Engineer: The target is a bacterial cupin: MAKSKVMIDNSRTRVTEWIFEPGEETGQHIHEYDYVVVPMEDGVLKIIDEDGSTTFSELKKGISYFKKKGVNHNVINNNKFPYSFIEIELK

The starting antibody Fv, with heavy (HC) and light (LC) chains each numbered sequentially, is: VH: QVQLVQSGAEVKKPGASVKVSCKAFGYTFILSVIHWVRQAPGQGLEWVGWILVITGETRYAQKFQGRVTMTRDTSISTAYMELSRLRSDDTAVYYCARFVEQFGEIVSSWGQGTMVTVSS VL: DIQMTQSPSSVSASVGDRVTIACQASQYVKKGINWYQQRPGKAPQLLIYKASNLASGVPSRFSGSGSGTDFTLTINSLQPEDFATYYCQQNYGDPWTFGGGTKLEIK

Predicted structure:
């Protein structure tokens, strides 16, 4: 399972680093807040939606993107190397 | 701009094999998932499978299991699809395609297609 | 495999018309439906993903709707460049499967 490290958690925001060894995954989970993803490396993630459908996500270091709350997915490190991203939740 | 450039048309006899290439430009090939889709003349689209470039992992449609092999050469940013024991009903245009989430959005790019004709 | 049934197989229409194309999945696919446009002699191009999201660069006259098993592609105010064949495709399960296509012809 991927490891998480909470860096900030206040009334406005929660900032978490997610760290994956090759093949590790978050497990199926639902995002309760809108959030921003900040990739820490170039890489690929396998995204499995709640219904089992699969997409691959290409990530570039430092190129952030936004997702709305309610996303329900499992995220898997499909790289041959350790991977990480920062997740910034907007309460 | 992402571009996928495929090898030229092939004419084959039944029982032969064909290997189609798909060279990628304008993005980081190692991060790619390459799908292969074919289209018989006057017909719709049929998915053949995908290859995850970083690991070499493949998934094939059951119809093609045992006859198709997808590979890649990361040194030249090229994916390959080989189809063996060709039959006349394998005559089709074969496309390579990229279909990925990038920066939170879905991006799709298709090669120009490779006509493979199987005739006696 | 999940079969995708598209209707109609062809339609004749004029520039400025509104056209609706239907797609039905043989099993529940939630919103795992994409729509492609294919012009003669060209590769398919993505128009709509996840039933209703416009792909980058696609004109707003295209829209998609539906969930579960029944989906539609709508083209408002047809333009000359819209005369092509349209395919629905599900990526909810393996393998990907495509509808039989709908050829949109100039009247």
């Amino acid at each position: 399972m991927a490891k998480s490290k909470v860096m900030i958690d206040n009334s406005r925001t929660r900032v978490t680093e997610w760290i994956f060894e090759p093949g590790e995954e978050t497990g199926q989970h639902i995002h309760e807040y809108d959030y921003v993803v900040v990739p820490m490396e170039d890489g690929v993630l396998k995204i499995i939606d709640e219904d089992g459908s699969t997409t691959f996500s290409e990530l570039k270091k430092g190129i952030s993107y936004f997702k709305k709350k309610g996303v329900n997915h499992n995220v898997i490190n499909n790289n041959k190397f350790p991977y990480s991203f920062i997740e910034i939740e907007l309460k | 701009q992402v571009q996928l450039v495929q090898s030229g048309a092939e004419v084959k006899k039944p029982g032969a094999s064909v290997k189609v290439s798909c060279k990628a430009f304008g993005y980081t090939f190692i991060l790619s998932v390459i799908h292969w889709v074919r289209q018989a003349p006057g017909q719709g689209l049929e998915w053949v499978g995908w290859i995850l470039v970083i690991t070499g992992e493949t998934r094939y449609a059951q119809k093609f299991q045992g006859r198709v092999t997808m590979t890649r050469d990361t040194s030249i940013s090229t994916a390959y699809m080989e189809l063996s024991r060709l039959r006349s009903d394998d005559t089709a245009v074969y496309y390579c395609a990229r279909f990925v989430e990038q920066f939170g959005e879905i991006v799709s790019s298709w090669g120009q297609g490779t006509m493979v004709t199987v005739s006696s | 495999d999940i079969q995708m049934t598209q209707s109609p197989s062809s339609v004749s229409a004029s520039v400025g018309d509104r056209v609706t194309i239907a797609c039905q999945a043989s099993q529940y696919v939630k919103k795992g439906i994409n729509w492609y446009q294919q012009r003669p002699g060209k590769a398919p191009q993505l128009l709509i993903y996840k039933a209703s999201n416009l792909a980058s660069g696609v004109p707003s006259r295209f829209s998609g709707s539906g969930s579960g098993t029944d989906f539609t592609l709508t083209i408002n105010s047809l333009q000359p460049e819209d005369f092509a064949t349209y395919y629905c495709q599900q990526n909810y399960g393996d393998p990907w499967t495509f509808g039989g296509g709908t050829k949109l012809e100039i009247k």

Analyst: All structures and binding effects here are predicted, not measured.

Engineer: Does the variant with HC S32N, W50M and G104L enhance affinity, reduce it or leave it unchanged?

Analyst: It greatly reduces predicted affinity, so the start remains the running best. Originally, HC Trp50 rests against target Phe56, HC Ser32 grazes target Glu58, and HC Gly104 skims target Tyr65 and Lys67. The variant has no reliable pose. Crowding or lost aromatic packing could be responsible.

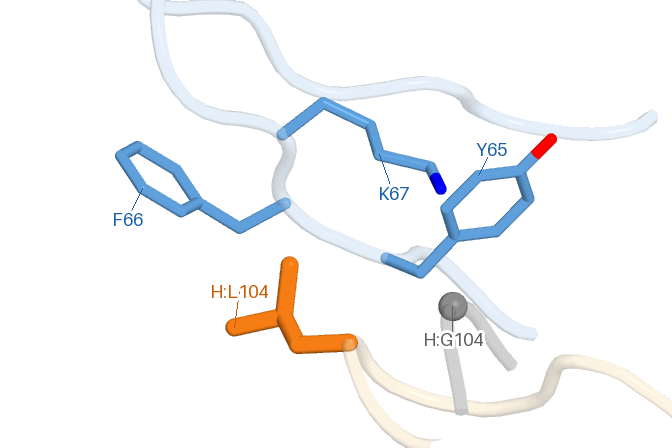
HC G104L is shown by target Tyr65, Phe66 and Lys67, with the old side chain gray, the new orange and the target blue. Only one of the repeated predictions is pictured each time, with dashes for its possible hydrogen bonds; some don't hold up in repeat predictions, and the text doesn't count them.

Engineer: What's the likely effect of HC W50V with L52Y?

Analyst: Likely a loss in binding, so neither stays. HC Trp50 and Leu52 both lie against target Phe56, and the leucine also meets target Asn78. The replacements cannot be placed confidently, but may fit less well around that aromatic ring.

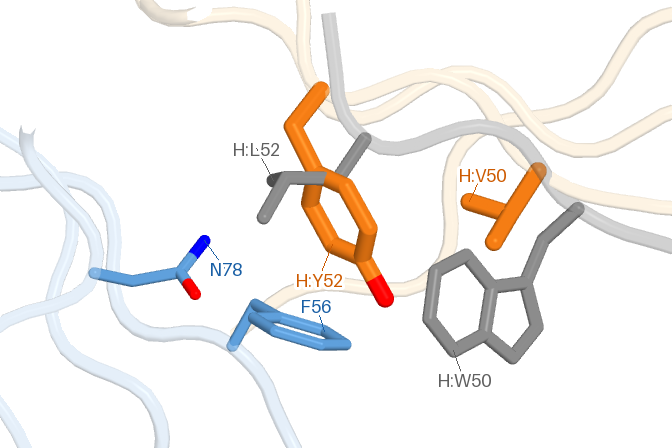
HC W50V and L52Y are shown with target Phe56 and Asn78.

Engineer: How does HC E101V with F103Q compare with the running best?

Analyst: It probably matches it, and is not kept. HC Val101 loses glutamate's salt bridge to target Lys67 but retains the backbone hydrogen bonds to target Phe56 and Glu58. HC Gln103 still contacts target Ile63, though not Lys60. The backbone pairing may matter more than these side chains.

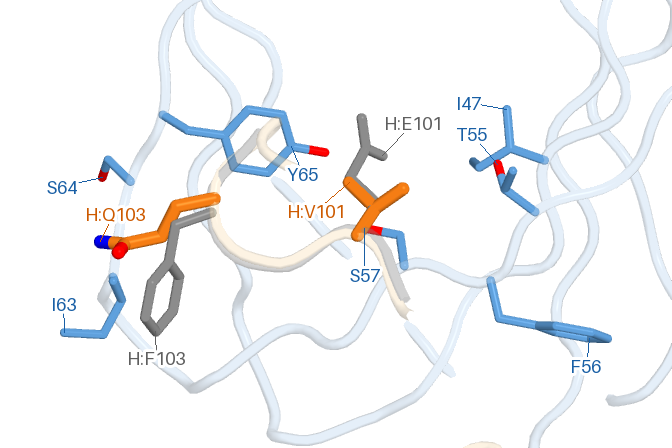
HC E101V and F103Q appear with target Phe56, Ser57 and Ile63.

Engineer: How would you classify HC T55N with LC G93D?

Analyst: As affinity-enhancing in the predictions, and both carry forward. HC Thr55 only brushes target Asn78 and Lys80, whereas Asn55 settles against Lys80. LC Asp93 grazes target Ser53, where glycine had no stable contact. HC Glu57 also gains a salt bridge to target Lys46 and a hydrogen bond to Asn78, so the benefit may be partly indirect.

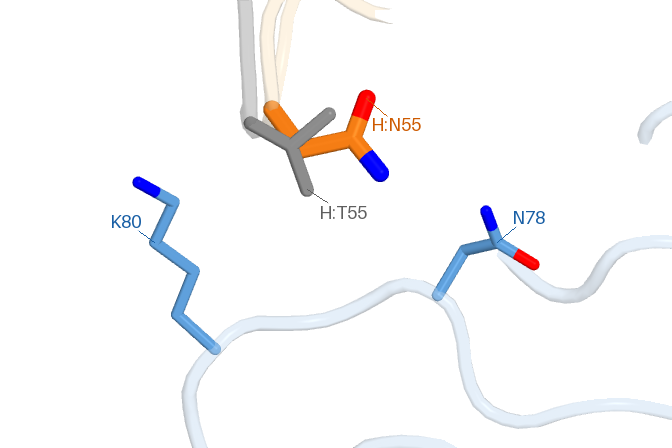
HC T55N is shown beside target Asn78 and Lys80.

Engineer: What should I expect from HC S32Y?

Analyst: Likely a large loss in binding, so serine stays. HC Ser32, in CDR-H1, lightly touches target Glu58, and with tyrosine no dependable pose emerges. There may be too little room for a ring.

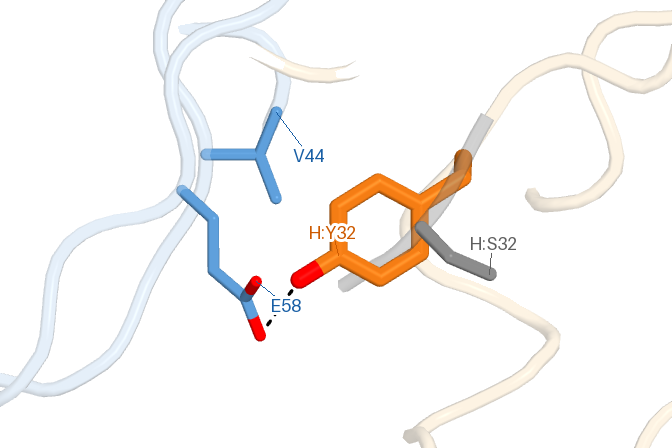
HC S32Y appears with target Val44 and Glu58.

Engineer: Evaluate HC T28D against the running best.

Analyst: It probably outperforms it, and is adopted. This CDR-H1 threonine hardly reaches target Lys60, while aspartate forms a salt bridge with it, despite the nearby negative charge of target Asp42. LC Tyr92 also gains a backbone hydrogen bond with target Ser53. Either contact could contribute.

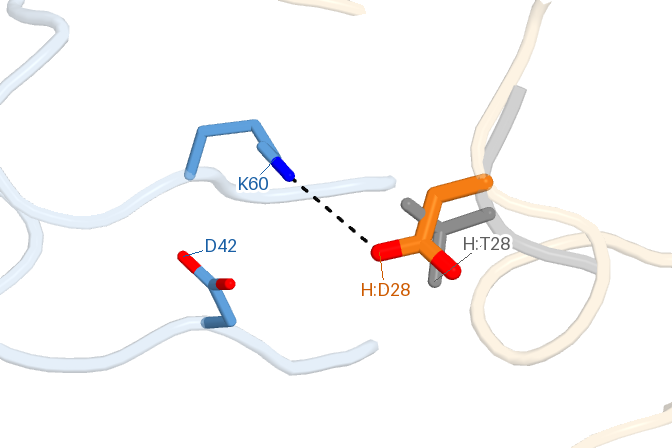
HC T28D is shown with target Asp42 and Lys60.

Engineer: Is LC K31Y affinity-enhancing, affinity-reducing or neutral?

Analyst: It is predicted to reduce affinity, and is set aside. Neither residue at this CDR-L1 position contacts the target steadily. LC Lys50 trades an unfavorable approach to target Lys67 for a salt bridge with Asp49, which looks helpful, so the contacts don't explain the loss.

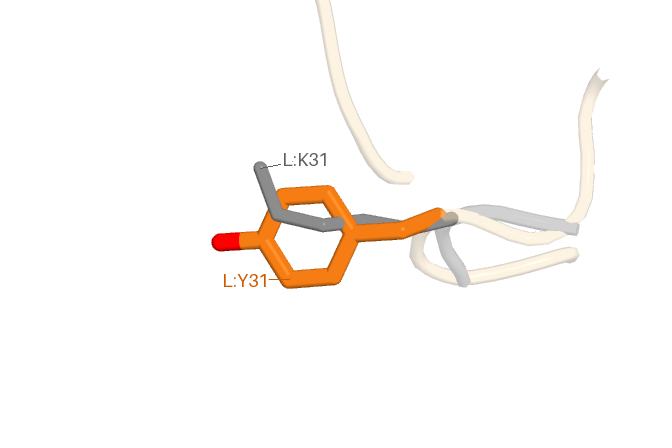
LC K31Y is shown with no target residue near enough to draw.

Engineer: What's the likely effect of HC V100M?

Analyst: Likely a gain in binding, giving a new running best. In CDR-H3, valine leans on target Glu58, while methionine reaches Phe56 too. Its longer, flexible side chain plausibly fills space beside the ring. HC Gln102 also gains packing against target Glu58, and HC Phe103 a backbone hydrogen bond to it.

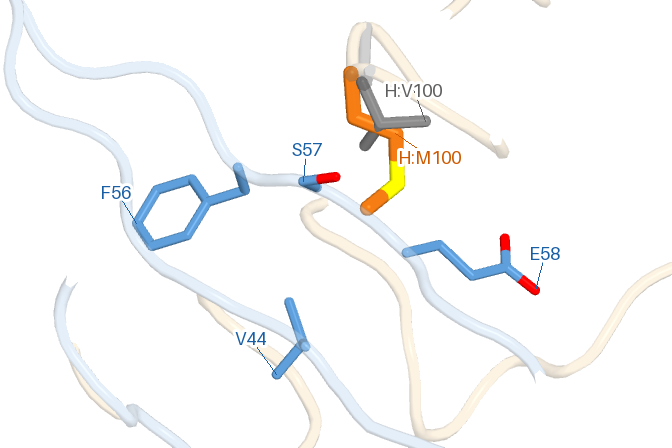
HC V100M appears with target Val44, Phe56, Ser57 and Glu58.

Engineer: How does a variant with HC F103P, HC G104F and LC K50E compare?

Analyst: It probably falls far short of the running best, and is dropped. Beforehand, HC Phe103 bonds to the backbone of target Glu58 and lies across Leu59, Lys60 and Ile63. HC Gly104 skims the target, and LC Lys50 has no steady partner. The new pose is uncertain, but proline cannot donate a backbone hydrogen bond, and phenylalanine may overfill glycine's place.

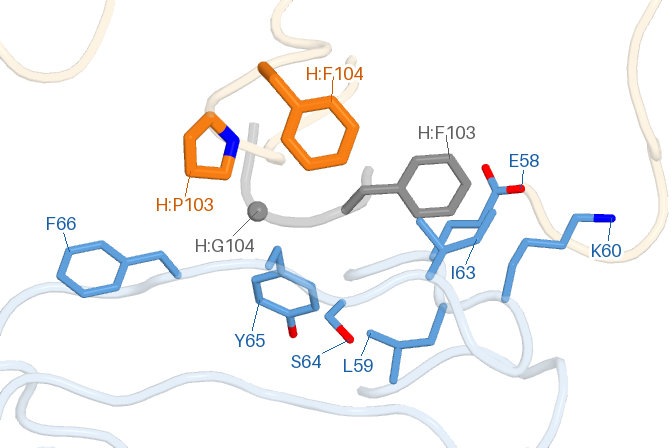
HC F103P and G104F are overlaid on the earlier pose, by target Glu58, Ile63 and Tyr65.

Engineer: How would you classify HC E57T with G104Y?

Analyst: As strongly affinity-reducing by prediction, so neither is kept. Threonine removes the charge HC Glu57 offers target Lys46 and may lose its hydrogen bond to target Asn78. Tyrosine adds bulk where HC Gly104 brushes target Tyr65 and Lys67. No trustworthy pose emerges, as with both earlier replacements of this glycine, though none isolates it.

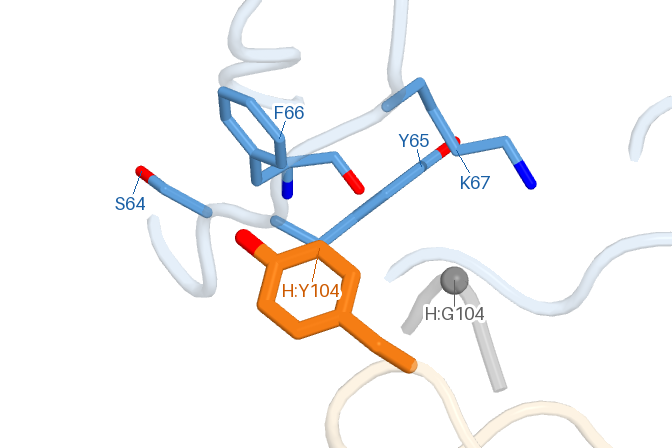
HC G104Y is overlaid on the earlier pose, by target Tyr65, Phe66 and Lys67.

Engineer: What is HC N55Y with E57I likely to do?

Analyst: It likely weakens binding sharply, and is discarded. HC Tyr55 still lies against target Lys80 and bonds to its backbone instead of Asn78's. HC Ile57 loses glutamate's polar links to target Lys46 and Asn78. HC Leu52 also leaves target Asn78, and HC Ile54 leaves target Asn79 and Phe81, suggesting that CDR-H2 sits less well overall.

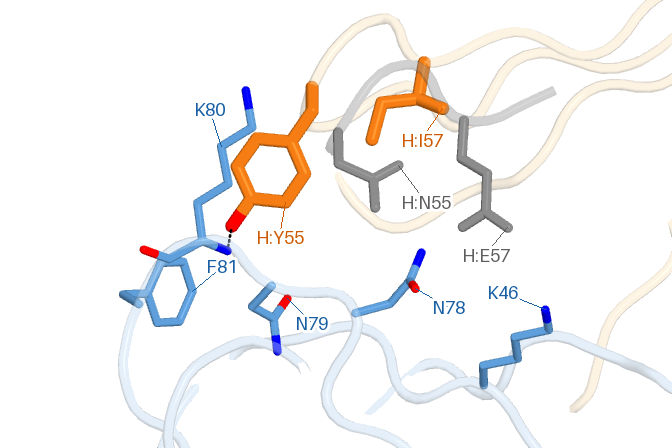
HC N55Y and E57I appear with target Lys46, Asn78, Asn79 and Lys80.

Engineer: Evaluate the reversion HC D28T.

Analyst: It probably matches the running best, which keeps aspartate. Threonine replaces the salt bridge to target Lys60 with a hydrogen bond and avoids the like charge of target Asp42. These effects may cancel, so the salt bridge seems dispensable in this background.

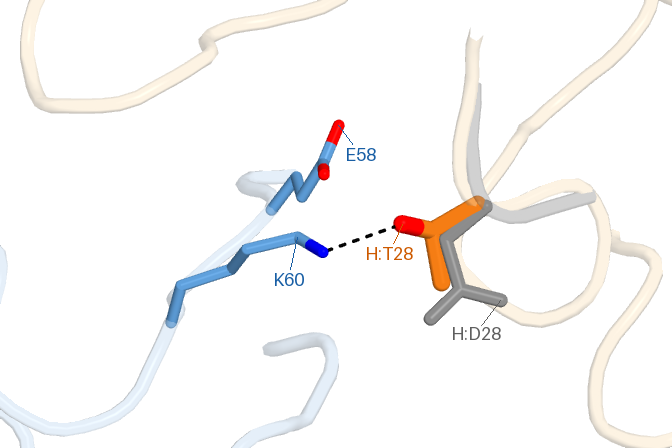
HC D28T is shown with target Glu58 and Lys60.

Engineer: Does HC V33Y with F103Y raise affinity, lower it or neither?

Analyst: It greatly lowers predicted affinity, and the running best stands. HC Tyr33 contacts target Phe56, as valine does. HC Tyr103 keeps the backbone bond to target Glu58 but trades packing there for Tyr65, while HC Ile54 loses target Asn79. These modest shifts don't account for so large a drop.

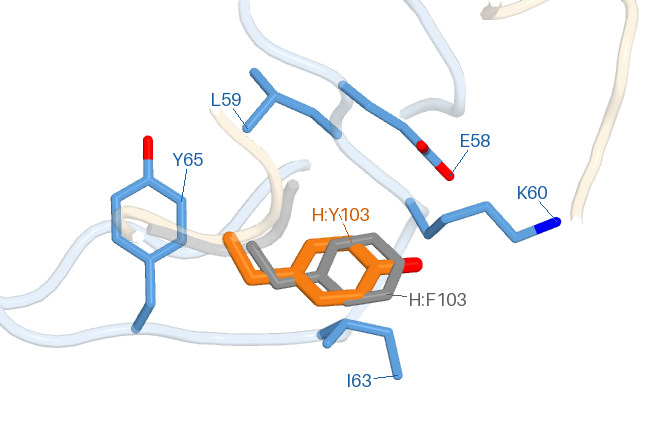
HC F103Y appears with target Glu58, Leu59, Lys60, Ile63 and Tyr65.

Engineer: What's the likely effect of HC D28T, HC F103G and LC P95Q together?

Analyst: Likely a gain in binding, and all three carry forward. HC Thr28 gives up the salt bridge to target Lys60, HC Gly103 surrenders phenylalanine's packing and backbone bond, and LC position 95 has no steady contact either way. However, the backbones of LC Lys31 and Gly32 now bond to target Asp51, and HC Leu31 reaches target Val44. The loops may settle differently, though no single substitution can be credited.

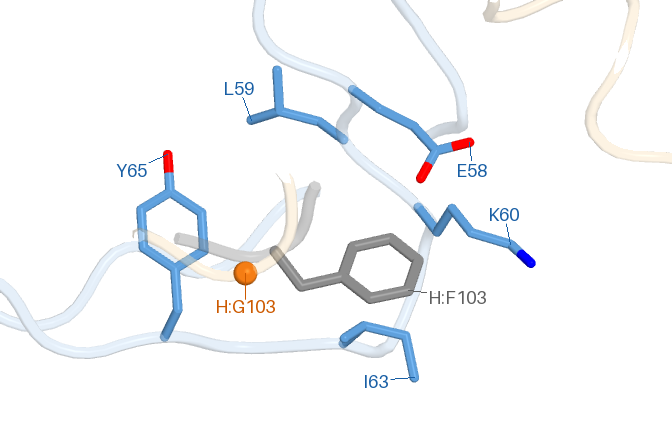
HC F103G is shown with target Glu58, Lys60, Ile63 and Tyr65.

Engineer: How does the combination of HC G56D, HC F99T and LC K31Y compare?

Analyst: It probably outperforms the running best, and replaces it. Neither new HC residue contacts the target steadily, and of the old pair only Phe99 grazes it, at target Thr55. LC Tyr31 keeps lysine's backbone bond to target Asp51. HC Ile54 regains target Val44 and Asn79, which may help, though HC Gln102 loses its hydrogen bond to target Glu58. Since LC K31Y alone fares worse in an earlier background, it may depend on context or simply be carried by its companions.

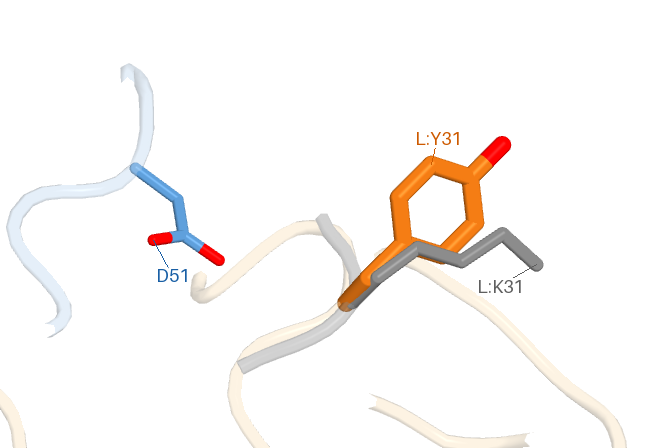
LC K31Y is shown beside target Asp51.

Engineer: How would you classify LC D93N?

Analyst: As neutral for predicted affinity, so aspartate stays. Both residues make the same backbone hydrogen bond from CDR-L3 to target Gly52, which presumably needs no side-chain charge.

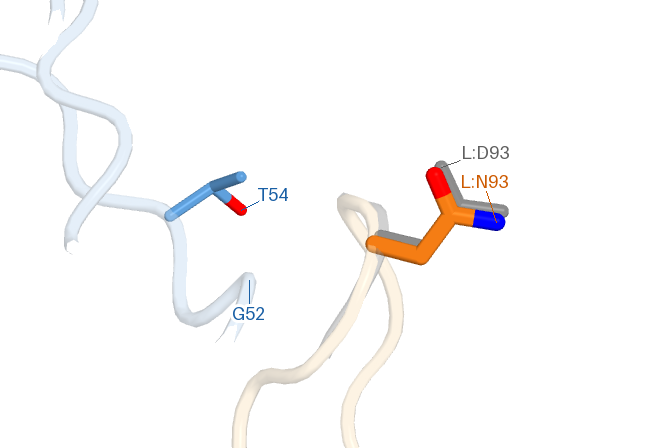
LC D93N appears with target Gly52 and Thr54.

Engineer: What should I expect from LC V29L, G32N and N91T?

Analyst: Likely a large loss in binding, so none is adopted. LC Leu29 loses valine's faint contact with target Asp51. LC Asn32 loses glycine's backbone bond to that residue and merely brushes target Asp49 and Ser53. LC Thr91 exchanges asparagine's hydrogen bonds with target Thr54 for a backbone bond to Ser53. Disrupting this polar network is a plausible cause.

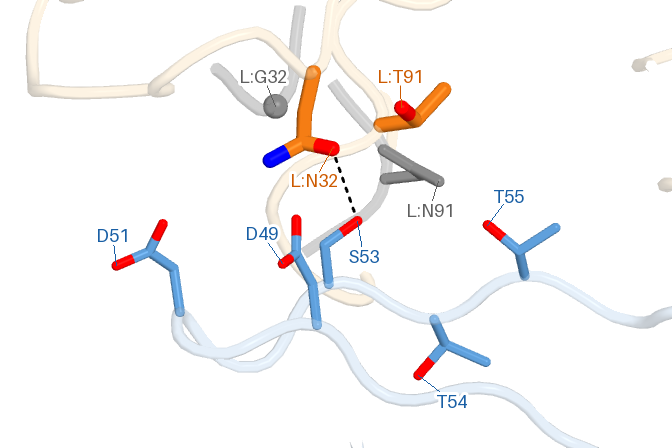
LC G32N and N91T are shown with target Asp49, Asp51, Ser53 and Thr54.

Engineer: Which design is best overall?

Analyst: The one carrying HC T55N, G56D, F99T, V100M and F103G with LC K31Y, G93D and P95Q. It is predicted to bind far better than the start, with a confidently modelled interface: VH: QVQLVQSGAEVKKPGASVKVSCKAFGYTFILSVIHWVRQAPGQGLEWVGWILVINDETRYAQKFQGRVTMTRDTSISTAYMELSRLRSDDTAVYYCARTMEQGGEIVSSWGQGTMVTVSS VL: DIQMTQSPSSVSASVGDRVTIACQASQYVKYGINWYQQRPGKAPQLLIYKASNLASGVPSRFSGSGSGTDFTLTINSLQPEDFATYYCQQNYDDQWTFGGGTKLEIK

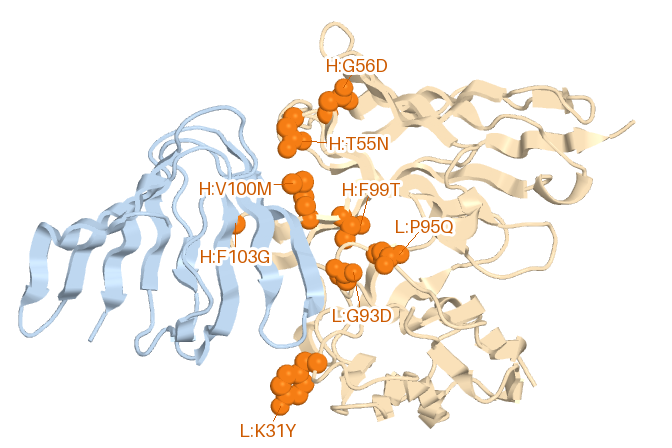
The whole final complex shows the target pale blue, the binder pale orange and side chains that differ from the start as orange spheres.

Engineer: What does this target want from a binder?

Analyst: The predictions favor a hydrophobic cluster around target Phe56, made of HC Val33, Trp50, Leu52 and Met100, with methionine's benefit shown on its own. Nonpolar HC Leu31 and Ile54 cover target Val44, while polar HC Asn55 and Glu57 hydrogen-bond to target Asn78.

They also favor backbone bonding along the target's strands and a connecting loop. HC Glu101 pairs with target Phe56 and Glu58, LC Asn91 with target Thr54, and LC position 93, as aspartate or asparagine, with target Gly52. The backbones of LC Tyr31 and Gly32 hold target Asp51.

Complementary charges accompany these contacts, though their individual worth is untested. HC Arg98 meets target Glu58, and LC Lys30, Lys50 and Asp94 meet target Glu50, Asp49 and Lys46, respectively. HC position 28 seems not to need a charge, nor HC position 103 a ring.

The predictions argue most directly against bulk at HC Ser32. On evidence from combined substitutions, they also disfavor enlarging HC Gly104 or Val33, reshaping HC Trp50 and Leu52, removing the charge of HC Glu57, and disturbing LC Gly32 and Asn91.